# Shaping a nanobody for a proline-rich patch of RusA

Proline is an awkward thing to grip. It has no charge and no backbone NH, offering only a small nonpolar ring and a carbonyl oxygen. This site, on a RusA family crossover junction endodeoxyribonuclease from Bacilli, is made largely of proline-rich loops, with charged and polar groups scattered among them. A binder has to cover the rings while accommodating their polar neighbours.

Our binder is a nanobody. None of these designs has been made or tested, so every structure and outcome is computed. Residues are numbered sequentially along each chain, without an antibody numbering scheme.

Target sequence: MKLIINEPPIPQSRPRFDSRNKRAYEKSNIKSYKQRIGYAARKEFKKPIERDIPLEIEMKFYIPIPQYLSKVKKNRLTLDKEVEYVTKKPDLDNLLKAILDGLNGIAYFDDGQVAKLKVEKVYSFNPRTEIEILALEEE

Starting nanobody: EVQLVESGGGLVQTGGSLRLSCTASGSISSFDYMGWYRQVPGTQYELVAGIDSFGVTNYEDSVKGRFTISRDNAKNTLYLQMNSLKPEDTGMYYCAGVDSSDFGYSWGQGTQVTVSS

Backbone model:
């Protein structure tokens, strides 16, 4: 199963309170992002994969290119090929947490079913997340 | 930090045009990516247009050819020109930016767009 989330990846963050409005401001942003992940997954999964089936998930995060890199033309080729690894924020663990939460209850019953992960983050002119979910079962 | 304030929403008839503006309290040049999200009633938030620090734009399929995002760093403003508006474009439109220092999202309070038949 393959999914593409056509927006800049949003990392999981701690909720913050706006006490004046009694709202979790950044929580609202990350919450809606997880809902969009779930909406995309619901198109591919009519029901969660059974609890006893171990899963592999592959994720590739395509991160917006920082402005300082755009001014250094020697890096253009690797940026165009989407092969420049990100060595700064956002942290990969926060990125993958947001995806796993958004898929929870839709692609699988809980993330305890995920036995294998492949994740990477690269810079891209086309920010997105590519997700592949594979059942690890013997045929 | 940086606060984002949207303006330019309103009521318009089908086929009409609006231009949304988003003004920042700080420098928008600090954002690596900026975009416009919308929440159409009864739906999820969606990114309808985005622009990076290189000027490369990305559009959601349903607005391609009708909407144009642009960024004026000198005026510290992000724009969304919306042409050939349809009733399904009705919703609250939010300006958002991703900064490079902490990869945080800044999100405005929104401006209402209503397209009548």
């Amino acid at each position: 199963m393959k999914l593409i989330i056509n927006e800049p990846p949003i990392p999981q963050s701690r909720p913050r309170f706006d006490s004046r409005n009694k709202r979790a401001y950044e929580k609202s942003n990350i919450k809606s992002y997880k809902q969009r992940i779930g909406y995309a997954a619901r198109k591919e999964f009519k029901k969660p994969i059974e609890r006893d089936i171990p899963l592999e998930i592959e994720m590739k995060f395509y991160i917006p290119i920082p402005q300082y890199l755009s001014k250094v033309k020697k890096n253009r080729l690797t940026l165009d090929k989407e092969v420049e690894y990100v060595t700064k924020k956002p942290d990969l663990d926060n990125l993958l947490k947001a995806i796993l939460d958004g898929l929870n209850g839709i692609a699988y019953f809980d993330d305890g079913q995920v036995a294998k992960l492949k994740v990477e983050k690269v810079y891209s002119f086309n920010p997105r997340t590519e997700i592949e979910i594979l059942a690890l079962e013997e045929e | 930090e940086v606060q984002l304030v949207e303006s330019g929403g309103g009521l318009v008839q089908t086929g009409g045009s609006l231009r949304l503006s988003c003004t920042a309290s700080g420098s928008i040049s600090s954002f690596d990516y900026m975009g416009w999200y919308r929440q159409v009633p009864g739906t999820q938030y969606e990114l309808v247009a985005g622009i990076d620090s290189f000027g490369v734009t990305n559009y959601e399929d349903s607005v391609k050819g009708r909407f144009t995002i642009s960024r004026d760093n000198a005026k510290n403003t992000l724009y969304l020109q919306m042409n050939s508006l349809k009733p399904e474009d009705t919703g609250m439109y939010y300006c958002a930016g991703v900064d490079s220092s902490d990869f945080g999202y800044s999100w405005g309070q929104g401006t209402q767009v209503t397209v009548s038949s």

At the outset, the binder's Tyr33 in CDR1 lies against target Pro8, Pro64 and Pro127. Its CDR2 meets target Ile65, Gln67 and Phe125, and its Phe103 in CDR3 reaches target Pro11 and Pro90. Each mutant is built from and compared with the current lead, the best design so far. All swaps are in the binder.

## 1. D32G + Y33S

With D32G + Y33S in CDR1, the complex is predicted to form far less readily. Asp32 had rested on target Pro66 and hydrogen-bonded to the Gln67 backbone, while Tyr33 covered the neighbouring prolines. The mutant has no reliable placement on the target. Glycine and serine probably leave too little surface to hold the loop there, though the blame cannot be divided between them.

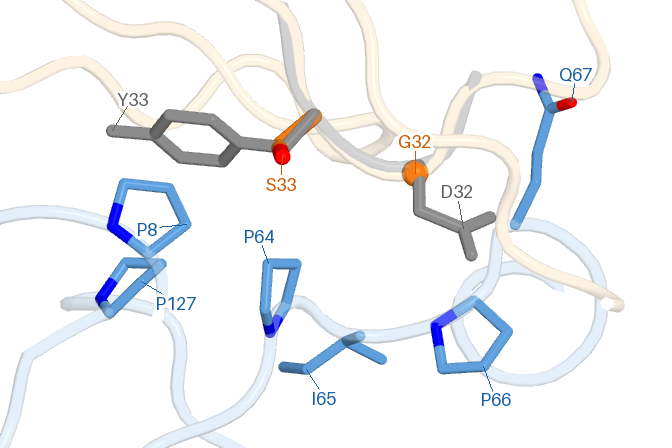
D32G + Y33S laid onto the earlier design's pose near target Pro8, Pro64, Pro66 and Pro127, with old side chains gray, new ones orange and target residues blue. Dashes in these pictures mark polar contacts in a single prediction; the text follows the consensus of the predictions, so the two can differ.

## 2. S29T + V56P

Relative to the current lead, S29T + V56P is predicted to bind worse. In CDR1, Thr29 makes a backbone hydrogen bond to target Gln67, which serine only grazed. In CDR2, Pro56 keeps valine's contact with target Phe125. However, the binder's Asn58 loses its bond to the Phe125 backbone, and Asp32 leaves target Pro66. Proline may constrain CDR2 unhelpfully, but neither swap is tried alone.

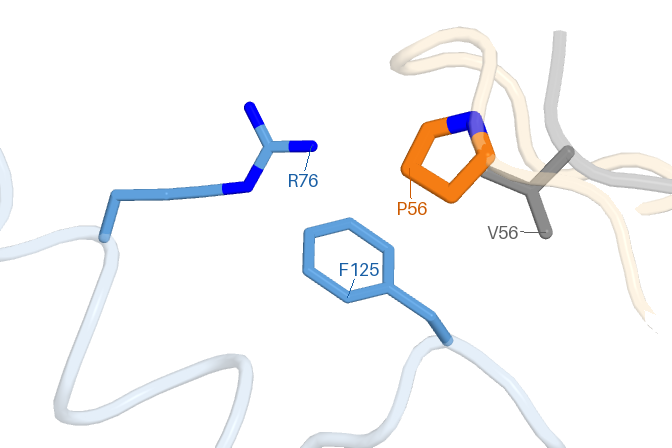
V56P with target Arg76 and Phe125.

## 3. D52L + F103Y

Given D52L + F103Y, predicted binding rises. Asp52 in CDR2 hardly reached target Phe125, whereas leucine packs against both Phe125 and Pro64, a sensible match of nonpolar surfaces. Tyr103 keeps most of phenylalanine's packing and adds a hydrogen bond to the target's Pro9 backbone.

The nanobody also shifts, and its framework Tyr37 trades a hydrogen bond with target Glu7 for one with the Asn6 backbone. Either swap could be responsible for the gain, and both enter the new lead.

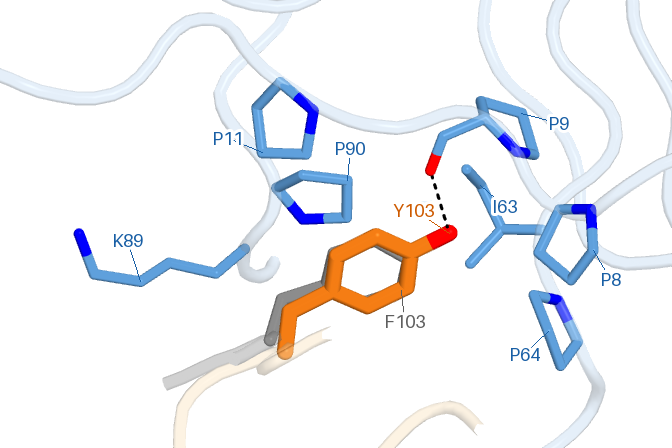
F103Y among target Pro9, Pro11, Ile63, Pro64 and Pro90.

## 4. F54I + Y105L

If the binder takes F54I + Y105L, the complex is expected to form less readily. In CDR2, Ile54 retains phenylalanine's contacts with target Gln67, Ser70 and Phe125 but loses Ile65. In CDR3, Leu105 still touches target Ile10, but gives up tyrosine's packing on Pro8 and its hydrogen bond to Glu7. One possibility is that these aliphatic side chains shed contacts without offering anything to the polar groups nearby.

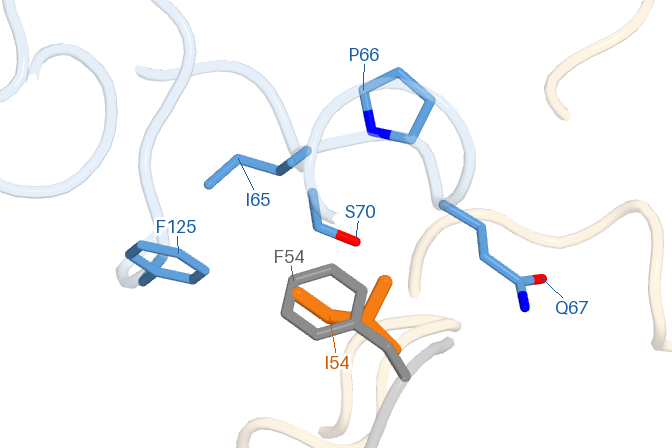
F54I beside target Ile65, Gln67, Ser70 and Phe125.

## 5. D32Y + Y103G

Against the current lead, D32Y + Y103G is predicted to bind far worse. No dependable pose emerges. Glycine removes the ring that spanned target Pro9, Pro11, Ile63, Pro64 and Pro90, along with its hydrogen bond. Tyrosine at 32 might also crowd target Pro66, so there are two plausible causes.

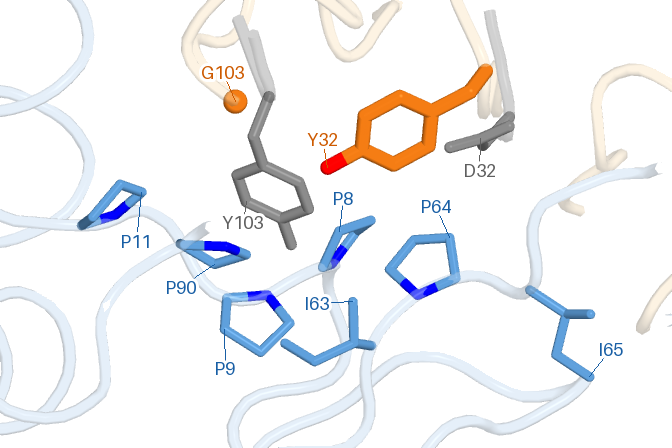
Y103G and D32Y near target Pro9, Pro11, Ile63, Pro64 and Pro90.

## 6. Y33F + Y105G

With Y33F + Y105G, modelled binding stays about level, and the lead is unchanged. Phe33 covers target Pro8, Pro64 and Pro127 just as tyrosine did, suggesting that the ring matters more than the hydroxyl.

Gly105 loses the side-chain contacts with target Glu7, Pro8 and Ile10 but keeps a backbone hydrogen bond to Asn29. A new salt bridge between the binder's Glu1 and target Arg16 may compensate. Still, position 105 appears able to do without a ring.

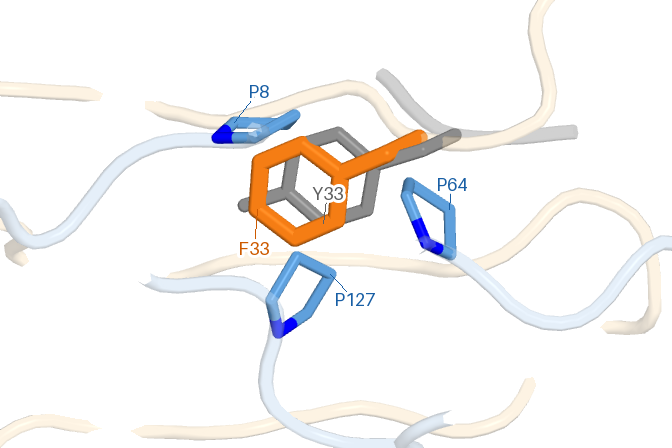
Y33F against target Pro8, Pro64 and Pro127.

## 7. D32Y + Y33E + Y103L

After D32Y + Y33E + Y103L, the complex is predicted to form much less readily. The mutant finds no convincing position on the target. Glu33 offers a charge where a ring lay on prolines, Leu103 lacks tyrosine's flat face and hydroxyl, and Tyr32 again adds bulk where aspartate met target Pro66. Any of these could contribute.

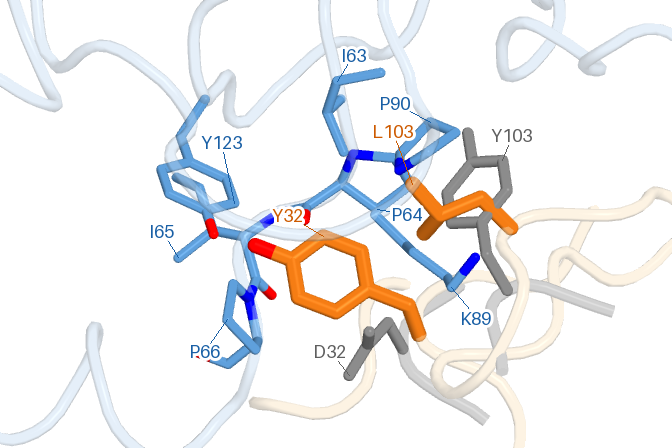
Y103L and D32Y laid onto the earlier design's pose, near target Ile63, Pro64, Pro66 and Pro90.

## 8. F54S + S100E + Y105Q

Compared with the current lead, F54S + S100E + Y105Q is expected to bind better. Ser54 gives up phenylalanine's packing and only brushes target Ser70 and Phe125. Glu100 in CDR3, like the serine before it, has no consistent partner. Gln105 stays on target Ile10 and hydrogen-bonds to Asn29, a natural partner for an amide.

The binder's framework also resettles: Tyr37 regains its bond to target Glu7, while Gln44 and Tyr45 meet target Tyr39 and Ser32 on a helix. Smaller polar residues at 54 and 105 may allow this seating where isoleucine and leucine did not, though no swap is isolated. All three carry forward.

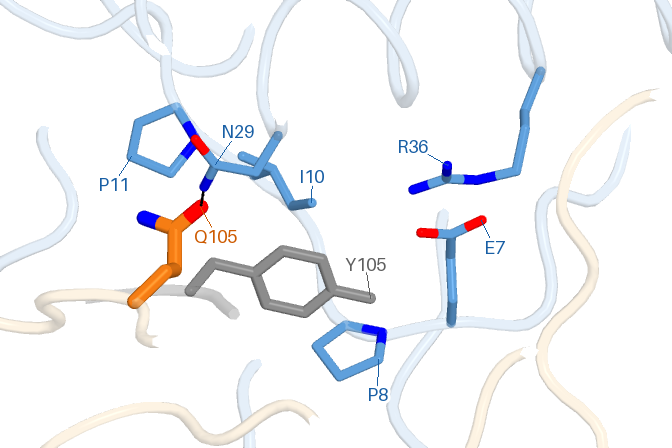
Y105Q near target Glu7, Ile10, Asn29 and Arg36.

## 9. Y33L

Given Y33L alone, predicted binding drops steeply. The contacts with target Pro8, Pro64 and Pro127 give way to an uncertain pose. Since phenylalanine was tolerated here, being hydrophobic is apparently not enough. Aromatic faces stack well against proline's ring hydrogens, and branched leucine probably cannot reproduce that fit.

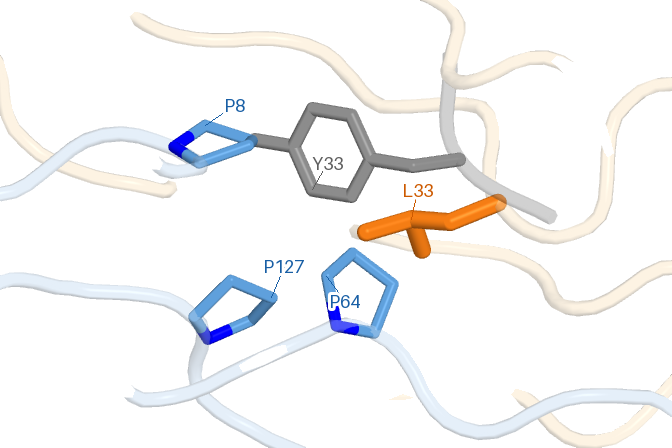
Y33L with target Pro8, Pro64 and Pro127.

## 10. L52F

If the binder undergoes L52F, the complex is expected to form far less readily. Phenylalanine touches the same target residues as leucine: Pro64, Ile65, Phe125 and Pro127. Farther away, the binder's Tyr37 loses its hydrogen bond to target Glu7, and its Trp107 leaves target Asn29. The larger ring may prop the surfaces apart, but the contacts hardly explain so large a penalty.

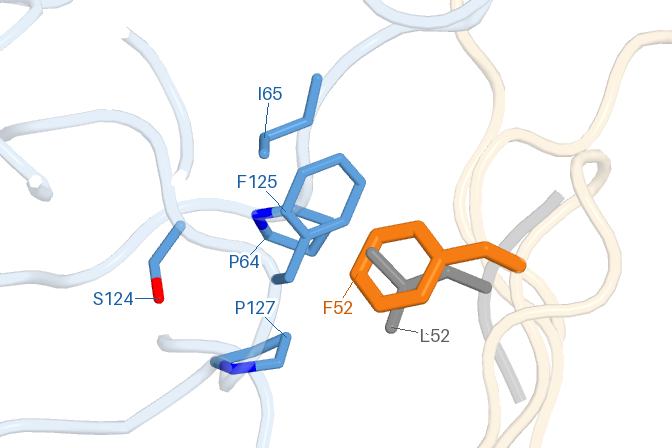
L52F among target Pro64, Ile65, Phe125 and Pro127.

## 11. D32V

Relative to the current lead, D32V is predicted to bind better. By this point Asp32 only rests against target Pro66, having lost its hydrogen bond to Gln67 in mutant 3. Valine packs on both Pro64 and Pro66, and the binder's Glu100 now reaches Pro66 too. A compact nonpolar group likely suits these rings better than a carboxylate, which is costly to strip of water. Val32 joins the lead.

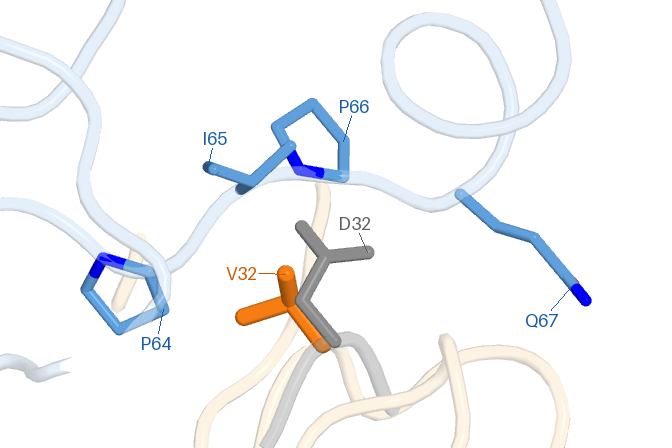
D32V beside target Pro64, Ile65, Pro66 and Gln67.

## 12. S53Q + V98F + S106Q

With S53Q + V98F + S106Q, computed binding drops. In CDR2, Gln53 preserves serine's hydrogen bond to the target's Gln67 backbone and adds packing. In CDR3, Phe98 extends valine's contact with target Pro8 to Glu7, while Gln106 loses serine's faint touch on Asn29.

The nanobody shifts, breaking its Tyr37 bond to target Glu7 and pulling Leu52 off target Pro127. The added bulk seems to buy local contacts at the expense of overall fit.

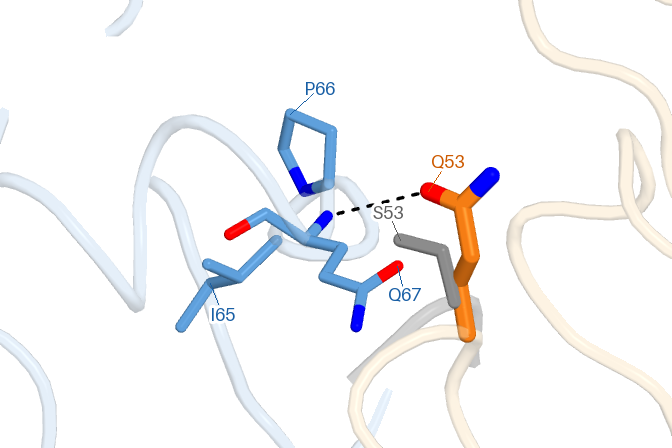
S53Q next to target Ile65, Pro66 and Gln67.

## 13. Y33F + Y103H

After Y33F + Y103H, the complex is predicted to form much less readily. Phe33 again keeps its proline contacts. Tyr103 in the lead packs on target Ile63, Pro64, Lys89 and Pro90 and hydrogen-bonds to the Pro64 backbone, but histidine touches only Pro11 and Pro90. The pose moves, and the binder's Val32 leaves target Pro66. Because Y33F was tolerated earlier, the smaller, more polar histidine is the likelier cause, though it is not tested alone.

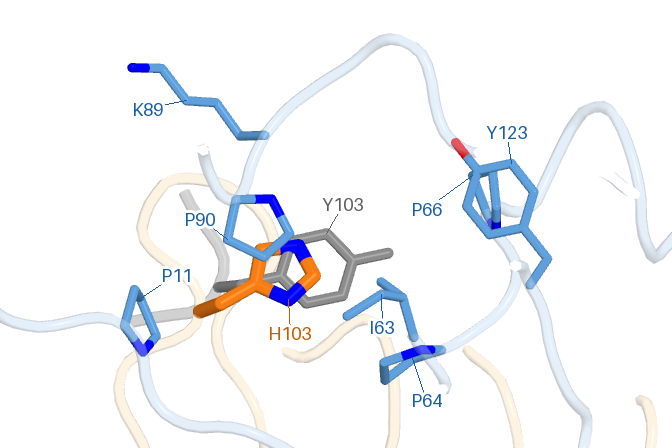
Y103H near target Pro11, Ile63, Pro64, Lys89 and Pro90.

## 14. S101E

Against the current lead, S101E is expected to bind about the same, so it is not kept. Both serine and glutamate at this CDR3 position merely skim target Lys89, and no salt bridge forms. The binder's Glu100 loses contact with target Pro66 at little apparent cost.

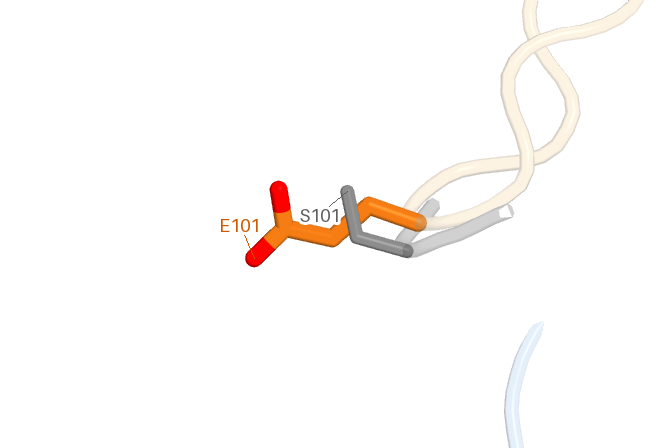
S101E, with no target residue close enough to be drawn.

## 15. V32N + V56I

Given V32N + V56I, predicted binding falls sharply. Asn32 touches target Pro64 and hydrogen-bonds to its backbone, but loses valine's contact with Pro66. Ile56 sits on target Phe125 as valine did. Meanwhile, the binder's Tyr33 slips off target Pro127, and Tyr103 stops packing on Pro64. The new bond may disturb the fit around the prolines, although an effect of Ile56 cannot be excluded.

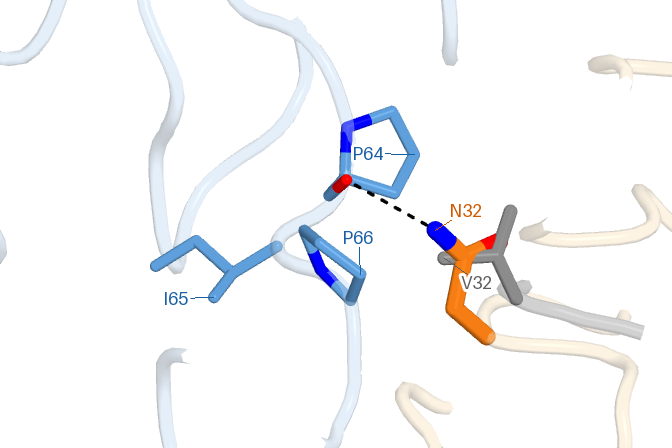
V32N beside target Pro64, Ile65 and Pro66.

## What this target wants

The best design is mutant 11, which carries D32V + D52L + F54S + S100E + F103Y + Y105Q. It has a confidently modelled interface and is predicted to bind far better than the starting nanobody.

Final nanobody: EVQLVESGGGLVQTGGSLRLSCTASGSISSFVYMGWYRQVPGTQYELVAGILSSGVTNYEDSVKGRFTISRDNAKNTLYLQMNSLKPEDTGMYYCAGVDESDYGQSWGQGTQVTVSS

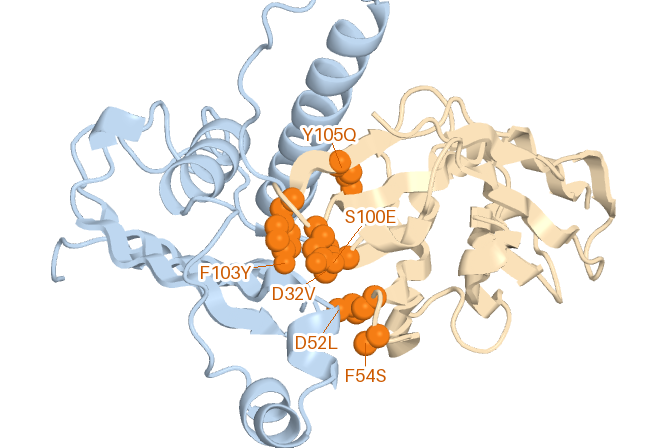
The final complex, with the target pale blue, the binder pale orange and side chains that differ from the start as orange spheres.

The predictions favor a closely fitted cover around target Pro64, built from four binder positions. Position 33 wants an aromatic ring, tyrosine or phenylalanine, over target Pro8, Pro64 and Pro127. Position 103 does best with tyrosine, which reaches target Pro90 and can bond to the backbone. Position 32 prefers compact, nonpolar valine against target Pro64 and Pro66. Position 52 suits leucine against target Pro64 and Phe125.

Around this core, the favored design has the binder's Ser53 bonded to the target's Gln67 backbone and its Tyr37 bonded to target Glu7. Binder positions 54 and 105 accept smaller polar residues, and a negative charge at 101 adds nothing evident.

The predictions argue against losing the ring at 33 or putting phenylalanine at 52. With less certainty, because these swaps came in combinations, they also discourage shrinking 103, placing glycine, tyrosine or asparagine at 32, and adding bulk at 53 and 98.